# Tuning an antibody interface against toxin HicA

The target was toxin HicA from Bacillota: MSNRPRAYNIREFKEILKKNGYVFVRKGKGDHSIYSNGKTTIAIAKHMNKMIALRLIKENNLKTD

The starting antibody Fv, numbered sequentially along each chain, was: VH: EVQLVQSGAEVKKPGESLKISCKGSGYTLTNYIFAWVRQMPGKGLEWMGMIADLHSFRRYSPSFQGQVTISADKSITTAYLQWSSLKASDTAMYYCARRELVGDDSPLYWGQGTLVTVSS VL: DIVMTQTPLSSPVTLGQPASISCRSSQSVESDDGDYMLSWLQQRPGQPPRLLIYKASNRFSGVPDRFSGSGAGTDFTLKISRVEAEDVGVYYCMQNLAMQLTFGGGTKVEIK

Predicted complex (target, then binder):
């Protein structure tokens, strides 16, 4: 059984952030939005693509299920 | 239905400590931000700070940094506002307010307020 | 910090006449979803604040349709089409784009 590569749009990625305790903090430079869980911060761009989402998930050990 | 119930009114003397509470109810909101808002007699609304209960993430207004401590007990869905040494100028109404952390931005829900009176 | 500047300070109104309250933010309150994160609160005498309008123009449940919100960018307006006695109180705009909430200074609506 093959799975298609998972592509997260920005709305889906925001739900992942919620599951991992992140809250919107402020707008950042260059149309970025800044999220934090109190220990680390994640900046996301309005035009986030699949590769960026997957990198952020891996780099920040975000739970997706 | 979301409800925020705050602890009762307090009458205190300068120099005394105090911890007031804001308890949330409602099963549908599990990840939220609790904010504390001061209203001095006859004045407007002032944001004091917040806590995001999931990670005890908190921020304070510069005017209140070092003046109060905001904390939460996730197991009973309760946020706290605490003074180590009250001043007469702390006499005010204190409101808590709550909203969801991320996603669809829900309306902000308000507690009934806790009146704190500090006088000799 | 996002500063909210509210005018007028006081709005004495004849019963049944309209009232209009302005709020300006020091920077955009637009979320990355395109919503304006601007709310209007009503505080009746002796009561806690209550939500009237959220996301600039959405009436909260149970709010009469004589209340309307409008605006975009940094300029927002609350209108009461026909003021009733129960509308006496102080009205605040508030931004909730950032986790730090900031409030306008308030507008007292009273019957003259």
């Amino acid at each position: 059984m093959s799975n298609r590569p998972r592509a997260y749009n920005i709305r889906e990625f925001k739900e992942i952030l919620k599951k991992n305790g992140y809250v919107f903090v402020r707008k950042g430079k260059g149309d970025h939005s800044i999220y934090s869980n109190g220990k680390t911060t994640i900046a996301i761009a309005k035009h986030m693509n699949k590769m960026i989402a997957l990198r952020l998930i891996k780099e920040n050990n975000l739970k997706t299920d | 239905e979301v409800q925020l119930v705050q602890s009762g009114a307090e009458v205190k003397k300068p120099g005394e400590s105090l911890k007031i509470s804001c308890k949330g109810s409602g099963y549908t909101l599990t990840n939220y931000i609790f904010a504390w808002v001061r209203q001095m007699p006859g004045k407007g609304l002032e944001w004091m700070g917040m806590i995001a209960d999931l990670h005890s993430f908190r921020r304070y207004s510069p005017s209140f940094q070092g003046q109060v401590t905001i904390s939460a007990d996730k197991s009973i869905t309760t946020a706290y506002l605490q003074w180590s040494s009250l001043k007469a100028s702390d006499t005010a109404m204190y409101y808590c307010a709550r909203r969801e952390l991320v996603g669809d931005d829900s309306p902000l829900y308000w507690g009934q307020g806790t009146l704190v009176t500090v006088s000799s | 910090d996002i500063v909210m500047t509210q005018t007028p300070l006081s709005s004495p109104v004849t019963l049944g006449q309209p009232a209009s309250i302005s709020c300006r933010s020091s920077q955009s309150v637009e979320s990355d979803d395109g919503d304006y994160m601007l709310s209007w609160l009503q505080q009746r005498p002796g009561q806690p604040p209550r939500l009237l309008i959220y996301k600039a123009s959405n009436r909260f449940s149970g709010v009469p349709d004589r209340f309307s919100g409008s605006g975009a960018g940094t300029d927002f307006t609350l209108k009461i089409s026909r003021v009733e006695a129960e509308d006496v109180g102080v009205y605040y705009c508030m931004q909730n784009l950032a986790m730090q909430l900031t409030f306008g200074g308030g507008t007292k609506v009273e019957i003259k």

All structures and binding changes described here were computational predictions, not experimental observations.

## The loops around target K14, K18 and N20

The first candidate changed V to L at position H:102 (H: and L: mark the heavy and light chains; target residues have no prefix). This CDR-H3 valine rested against K14 and K18. Predicted affinity stayed about level with the starting design, and the edit was not kept. Leucine additionally reached Y35, but H:H55 lost touch with N37 and L:D33 lost its salt bridge to R11, so gains and losses may have cancelled.

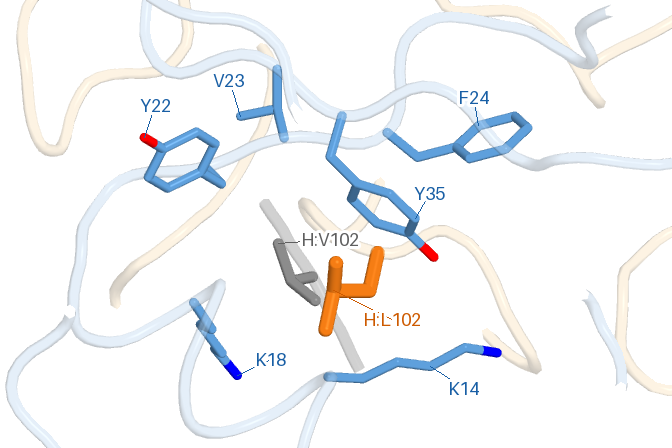
V to L at position H:102 near target K14, K18 and Y35, with the old side chain gray, the new one orange and target residues blue. Each close-up shows one of several predicted models, with close polar atoms joined by dashes; the text counts only contacts that most of the models share.

The next candidate changed D to Y at position L:32 in CDR-L1, where aspartate formed a salt bridge with K14 and a hydrogen bond with S33. Versus the best design so far, it was predicted to be the weaker binder. Its placement on the target was uncertain, but a bulky, neutral ring was plausibly a poor substitute for a compact acid beside lysine.

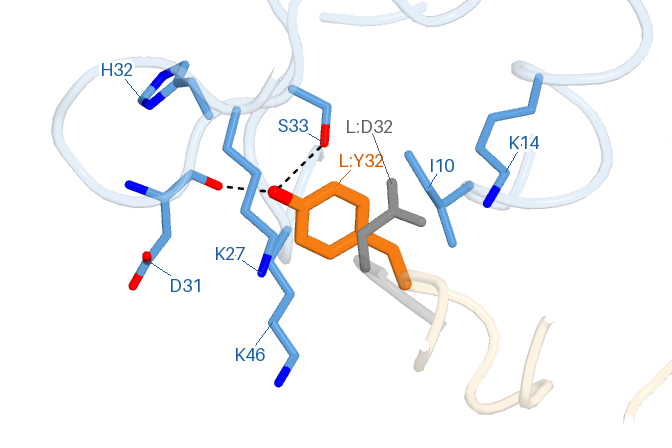
D to Y at position L:32, near target K14, K27 and S33.

In CDR-H2, H to L at position H:55 replaced a histidine that hydrogen-bonded to the N20 backbone and touched N37. Incorporating this edit was expected to reduce affinity. No reliable structure emerged, though leucine's inability to make side-chain hydrogen bonds offered a likely reason.

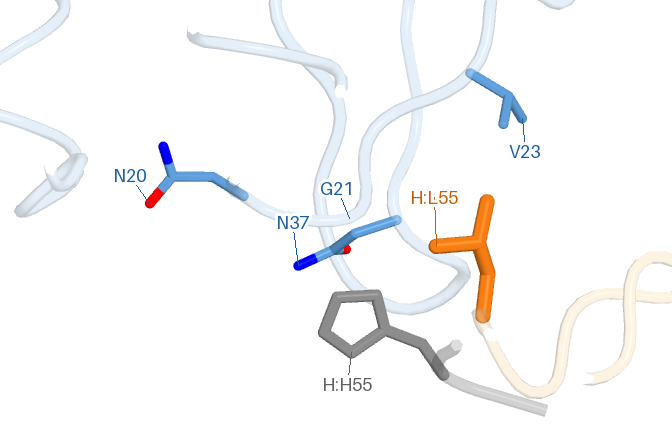
H to L at position H:55, near target N20, G21 and N37.

Another candidate changed V to I at position H:102, the valine lying against K14 and K18. The edit was computed to be roughly binding-neutral and was set aside. Isoleucine's contacts could not be assigned with confidence, but the site seemed to tolerate slightly larger aliphatic residues.

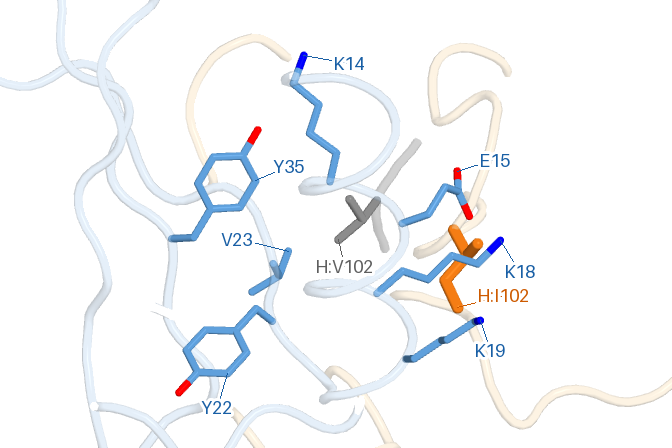
V to I at position H:102, overlaid on the earlier design's pose near target K14, E15, K18 and K19.

Two edits then came together: L to I at position H:101, which touched V23, and D to E at position L:33, which formed salt bridges with R11 and K14. The predicted outcome for binding was essentially no change, so the starting design remained in place. The bound arrangement was unresolved, though both edits preserved side-chain character, which may explain the tolerance.

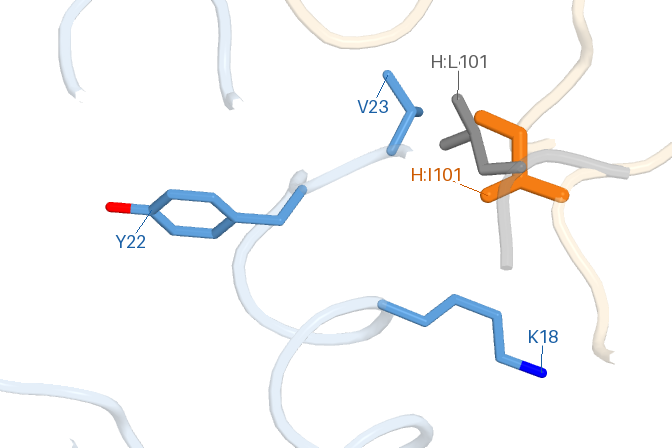
L to I at position H:101, near target K18, Y22 and V23.

The following candidate changed H to N at position H:55, again replacing the histidine that met N20 and N37. It was predicted to associate with the target more readily than the best design so far, and the edit was carried forward. Asparagine hydrogen-bonded to the backbones of both G21 and N37, while H:V102 gained contact with K19. A short amide, able to donate and accept hydrogen bonds, apparently suited the gap between these two target loops.

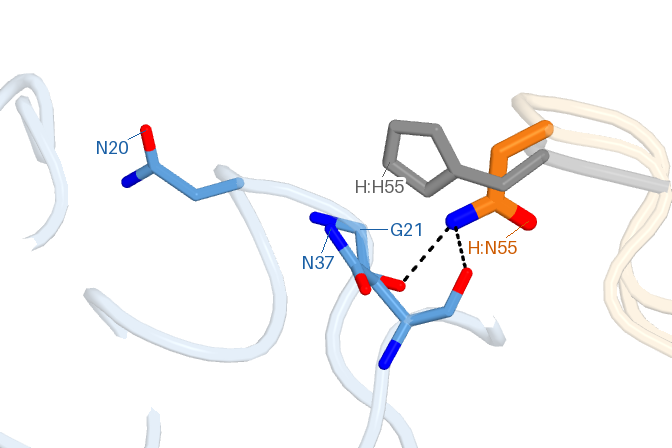
H to N at position H:55, beside target N20, G21 and N37.

## CDR-L1 and the heavy-chain residues near target G21

On this new background, D to Y at position L:32 was tried again. Here the aspartate paired with K27 and still hydrogen-bonded to S33. Modelled affinity diminished versus the best design so far. Once more the structure was uncertain, but a decline on both backgrounds suggested that this lysine-flanked site preferred the small acid.

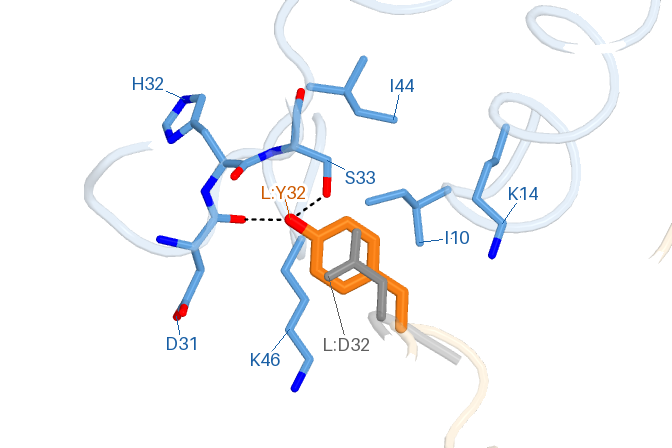
D to Y at position L:32, near target I10, K14 and S33.

Next door, S to D at position L:31 replaced a serine with no consistent target contact. Versus the best design so far, this candidate was predicted to be the stronger binder, and the edit was kept. The aspartate itself only grazed F24, but L:D32 gained contact with F24 and a hydrogen bond to Y35, and H:L101 reached G21. The benefit may have been indirect, arising from loop positioning or from extra negative charge near a basic surface.

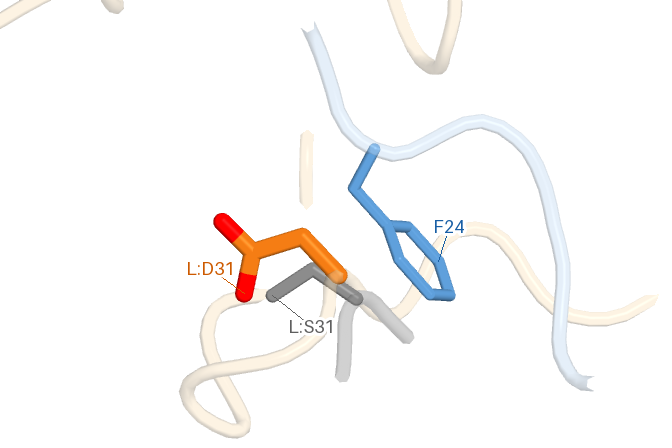
S to D at position L:31 near target F24, with the old binder overlaid on the new pose.

The next edit was N to Y at position H:55. In the current model, asparagine hydrogen-bonded to the N37 backbone and met K39 through both packing and a backbone hydrogen bond. Incorporating tyrosine was predicted to reduce affinity. The ring lay against K19 and N20 without those bonds, and L:A98 lost contact with V25. Tyrosine was probably too long to take over the amide's role.

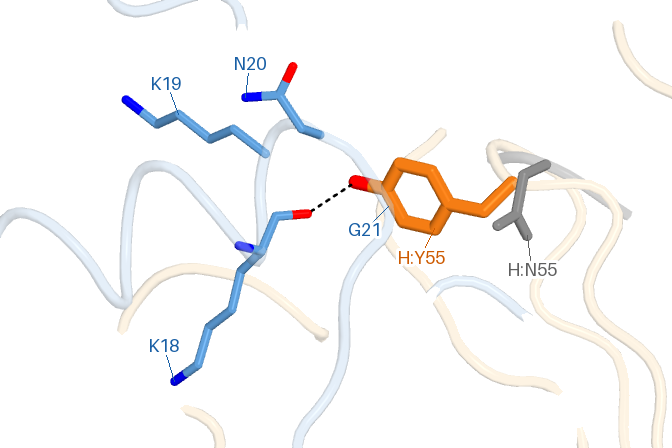
N to Y at position H:55 near target K19 and N20, with the old binder overlaid on the new pose.

Back in CDR-L1, D to Y at position L:33 replaced an aspartate paired with K14. This edit was a computed loss for binding. Tyrosine leaned on R11 and K14, but L:D32 lost its packing against F24 and Y35, H:L101 left G21, and H:D104 came close to the like-charged E15. These wider shifts around a bulky ring may have mattered more than the missing salt bridge.

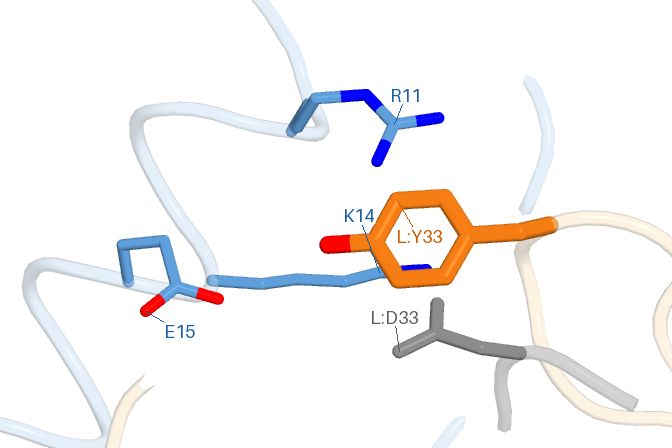
D to Y at position L:33, near target R11, K14 and E15.

A change was then made in CDR-H3: L to E at position H:101, where leucine touched G21. The predicted outcome for binding was a steep decline. There was no dependable structure to explain it, but burying a carboxylate near backbone carbonyls, in place of a hydrocarbon, could have been costly.

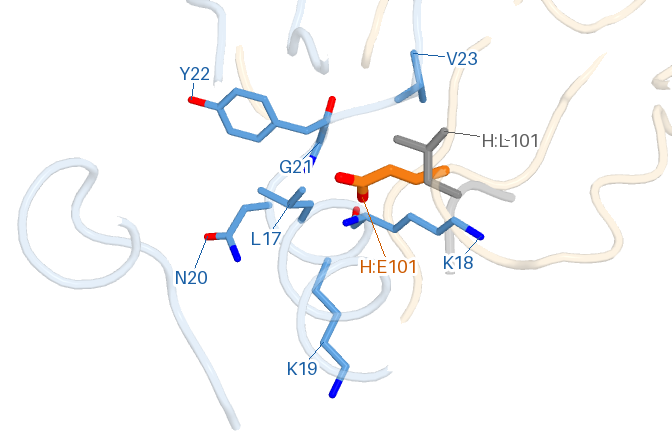
L to E at position H:101, overlaid on the earlier design's pose near target K18, G21 and V23.

## The target strand from V23 to V25

One candidate combined A to L at position H:52 with M to V at position L:99. The alanine had no lasting target contact, while the CDR-L3 methionine touched V23, N37 and G38. The pair was predicted to make the binder associate more readily than the best design so far, and both edits were carried forward.

H:L52 reached G21, and L:V99 touched V23 while forming a backbone-to-backbone hydrogen bond with F24. H:R59 met V25, H:L101 shifted from G21 to K18, and L:D31 took over a K14 salt bridge from L:D32, which also left F24. Leucine may have filled a gap while the shorter valine let its loop approach the strand, but neither could be credited alone.

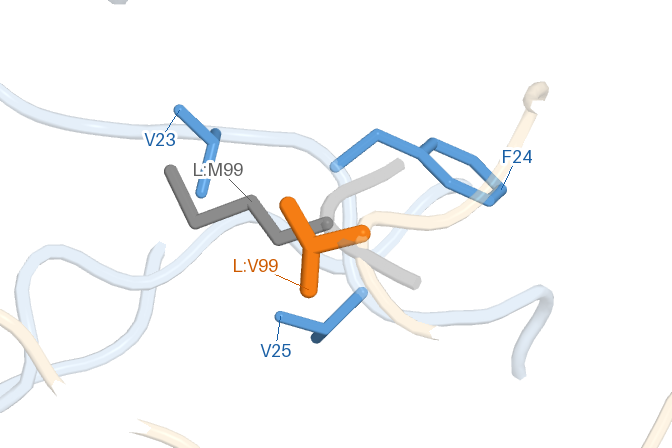
M to V at position L:99 near target V23, F24 and V25, with the old binder overlaid on the new pose.

The next candidate restored two starting residues: N to H at position H:55 and V to M at position L:99. Asparagine had bonded to the G21 and N37 backbones, and valine had engaged V23 and the F24 backbone. Predicted affinity fell sharply versus the best design so far. Histidine merely touched N37, and methionine V23, while the K14 salt bridge passed back from L:D31 to L:D32. Losing hydrogen bonds to the target backbone at two sites was a likely cause.

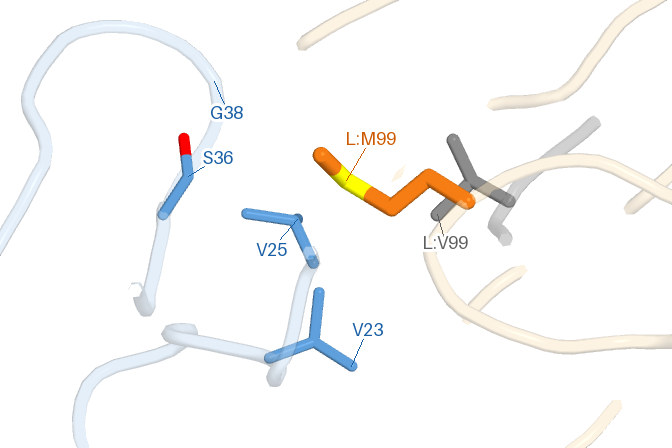
V to M at position L:99 near target V23 and V25, with the old binder overlaid on the new pose.

## The target helix and neighboring F24

V to L at position H:102 was then paired with D to I at position L:33. The valine lay against K18 and K19, and the aspartate touched R11 and formed a salt bridge with K14. Versus the best design so far, this candidate was expected to bind more strongly, and both edits were kept.

Leucine spanned E15, K18 and K19, isoleucine rested on R11 and K14, and H:L101 gained a backbone hydrogen bond with K18. Lysine and arginine have long hydrocarbon stems, which probably offered these aliphatic residues a packing surface. Leucine alone had been neutral on the starting background, so the gain could have come from isoleucine, the pairing or the changed context.

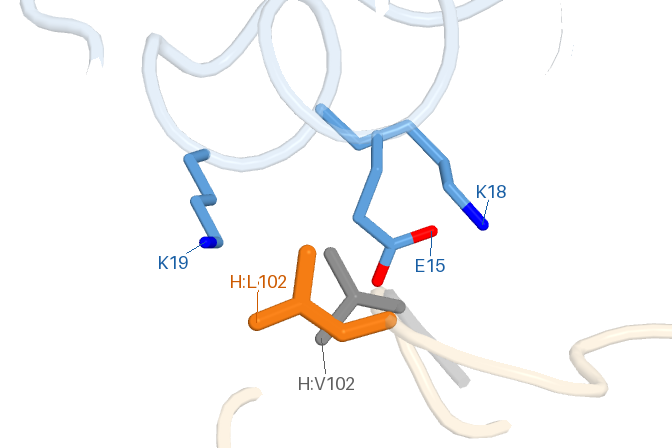
V to L at position H:102, beside target E15, K18 and K19.

A light-chain candidate changed D to Q at position L:31, which paired with K14, and L to F at position L:97, which touched F24. Incorporating both was predicted to reduce affinity greatly. Glutamine only brushed K14 and K18, while phenylalanine contacted F24 and K27. Backbone hydrogen bonds disappeared between H:N55 and N37, and between K18 and both H:L101 and H:G103. The lost charge, the larger ring or both may have unsettled the interface.

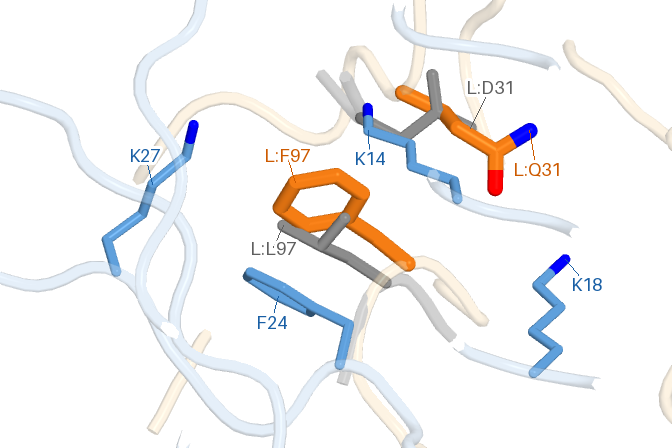
L to F at position L:97 and D to Q at position L:31, near target K14, K18, F24 and K27.

## CDR-H2 beside target G21 and V23

Another candidate changed L to F at position H:52, where leucine sat against G21. The edit was a predicted loss for binding. Phenylalanine touched both G21 and V23, but H:F57 and H:R59 lost V25, and H:L101 no longer packed against K18. The ring seemed to win its extra contact by displacing its neighbors.

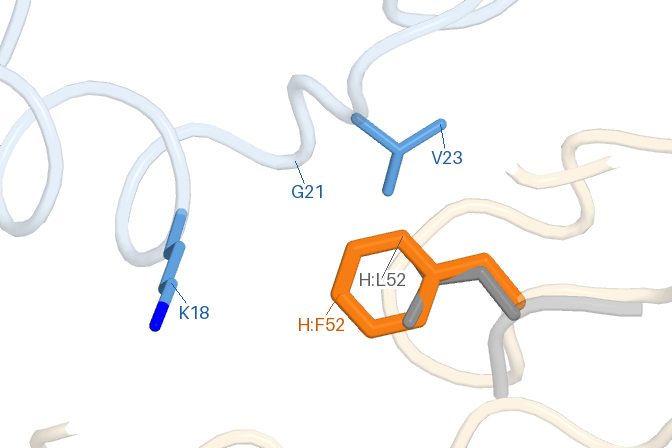
L to F at position H:52, near target K18, G21 and V23.

Two edits were then made in the same loop: L to V at position H:52, which touched G21, and N to H at position H:55, which bonded to the G21 and N37 backbones. The computed outcome for binding was a large decline. Valine scarcely reached V23, and histidine kept the G21 bond but only touched N37. Backbone hydrogen bonds from H:L101 to K18 and from H:G103 to E15 also vanished. An underfilled site and a poorer bridge between the loops may both have contributed.

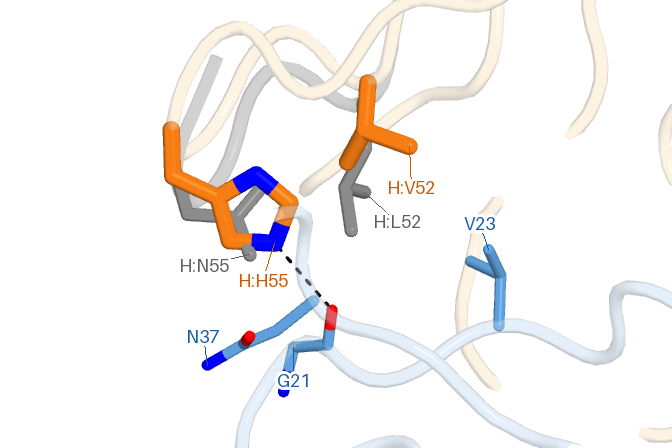
N to H at position H:55 and L to V at position H:52, near target G21, V23 and N37.

## The interface as a whole

The best design overall carried H:L52, H:N55, H:L102, L:D31, L:I33 and L:V99. It had a confidently modelled interface and was predicted to bind far better than the start.

Its sequence was: VH: EVQLVQSGAEVKKPGESLKISCKGSGYTLTNYIFAWVRQMPGKGLEWMGMILDLNSFRRYSPSFQGQVTISADKSITTAYLQWSSLKASDTAMYYCARRELLGDDSPLYWGQGTLVTVSS VL: DIVMTQTPLSSPVTLGQPASISCRSSQSVEDDIGDYMLSWLQQRPGQPPRLLIYKASNRFSGVPDRFSGSGAGTDFTLKISRVEAEDVGVYYCMQNLAVQLTFGGGTKVEIK

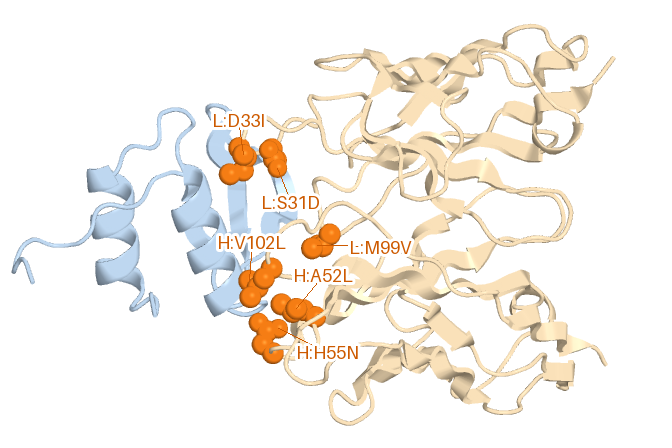
The final complex, with the target pale blue, the binder pale orange and side chains that differ from the start as orange spheres.

At the target's G21 and N37 loops, the predictions favored a short amide at H:55 that could bond to both backbones, with leucine beside it at H:52. Along the V23 to V25 strand, they favored packing by H:F57, H:R59, L:L97 and L:A98, together with a compact valine at L:99, whose backbone paired with F24.

At the helix, the favored design laid aliphatic residues at H:101, H:102 and L:33 against long, charged side chains. Acids complemented them: L:D31 paired with K14, H:D105 with K18, and nearby L:D32 hydrogen-bonded to S33 and Y35. The gains involving H:52, L:99, H:102 and L:33 came in pairs, so their individual shares remained uncertain.

The predictions disfavored glutamate at H:101, histidine or leucine at H:55, and the aromatic rings tried at H:52, H:55, L:32 and L:33. Overall, they favored modestly sized side chains that preserved hydrogen bonds to the target's backbone.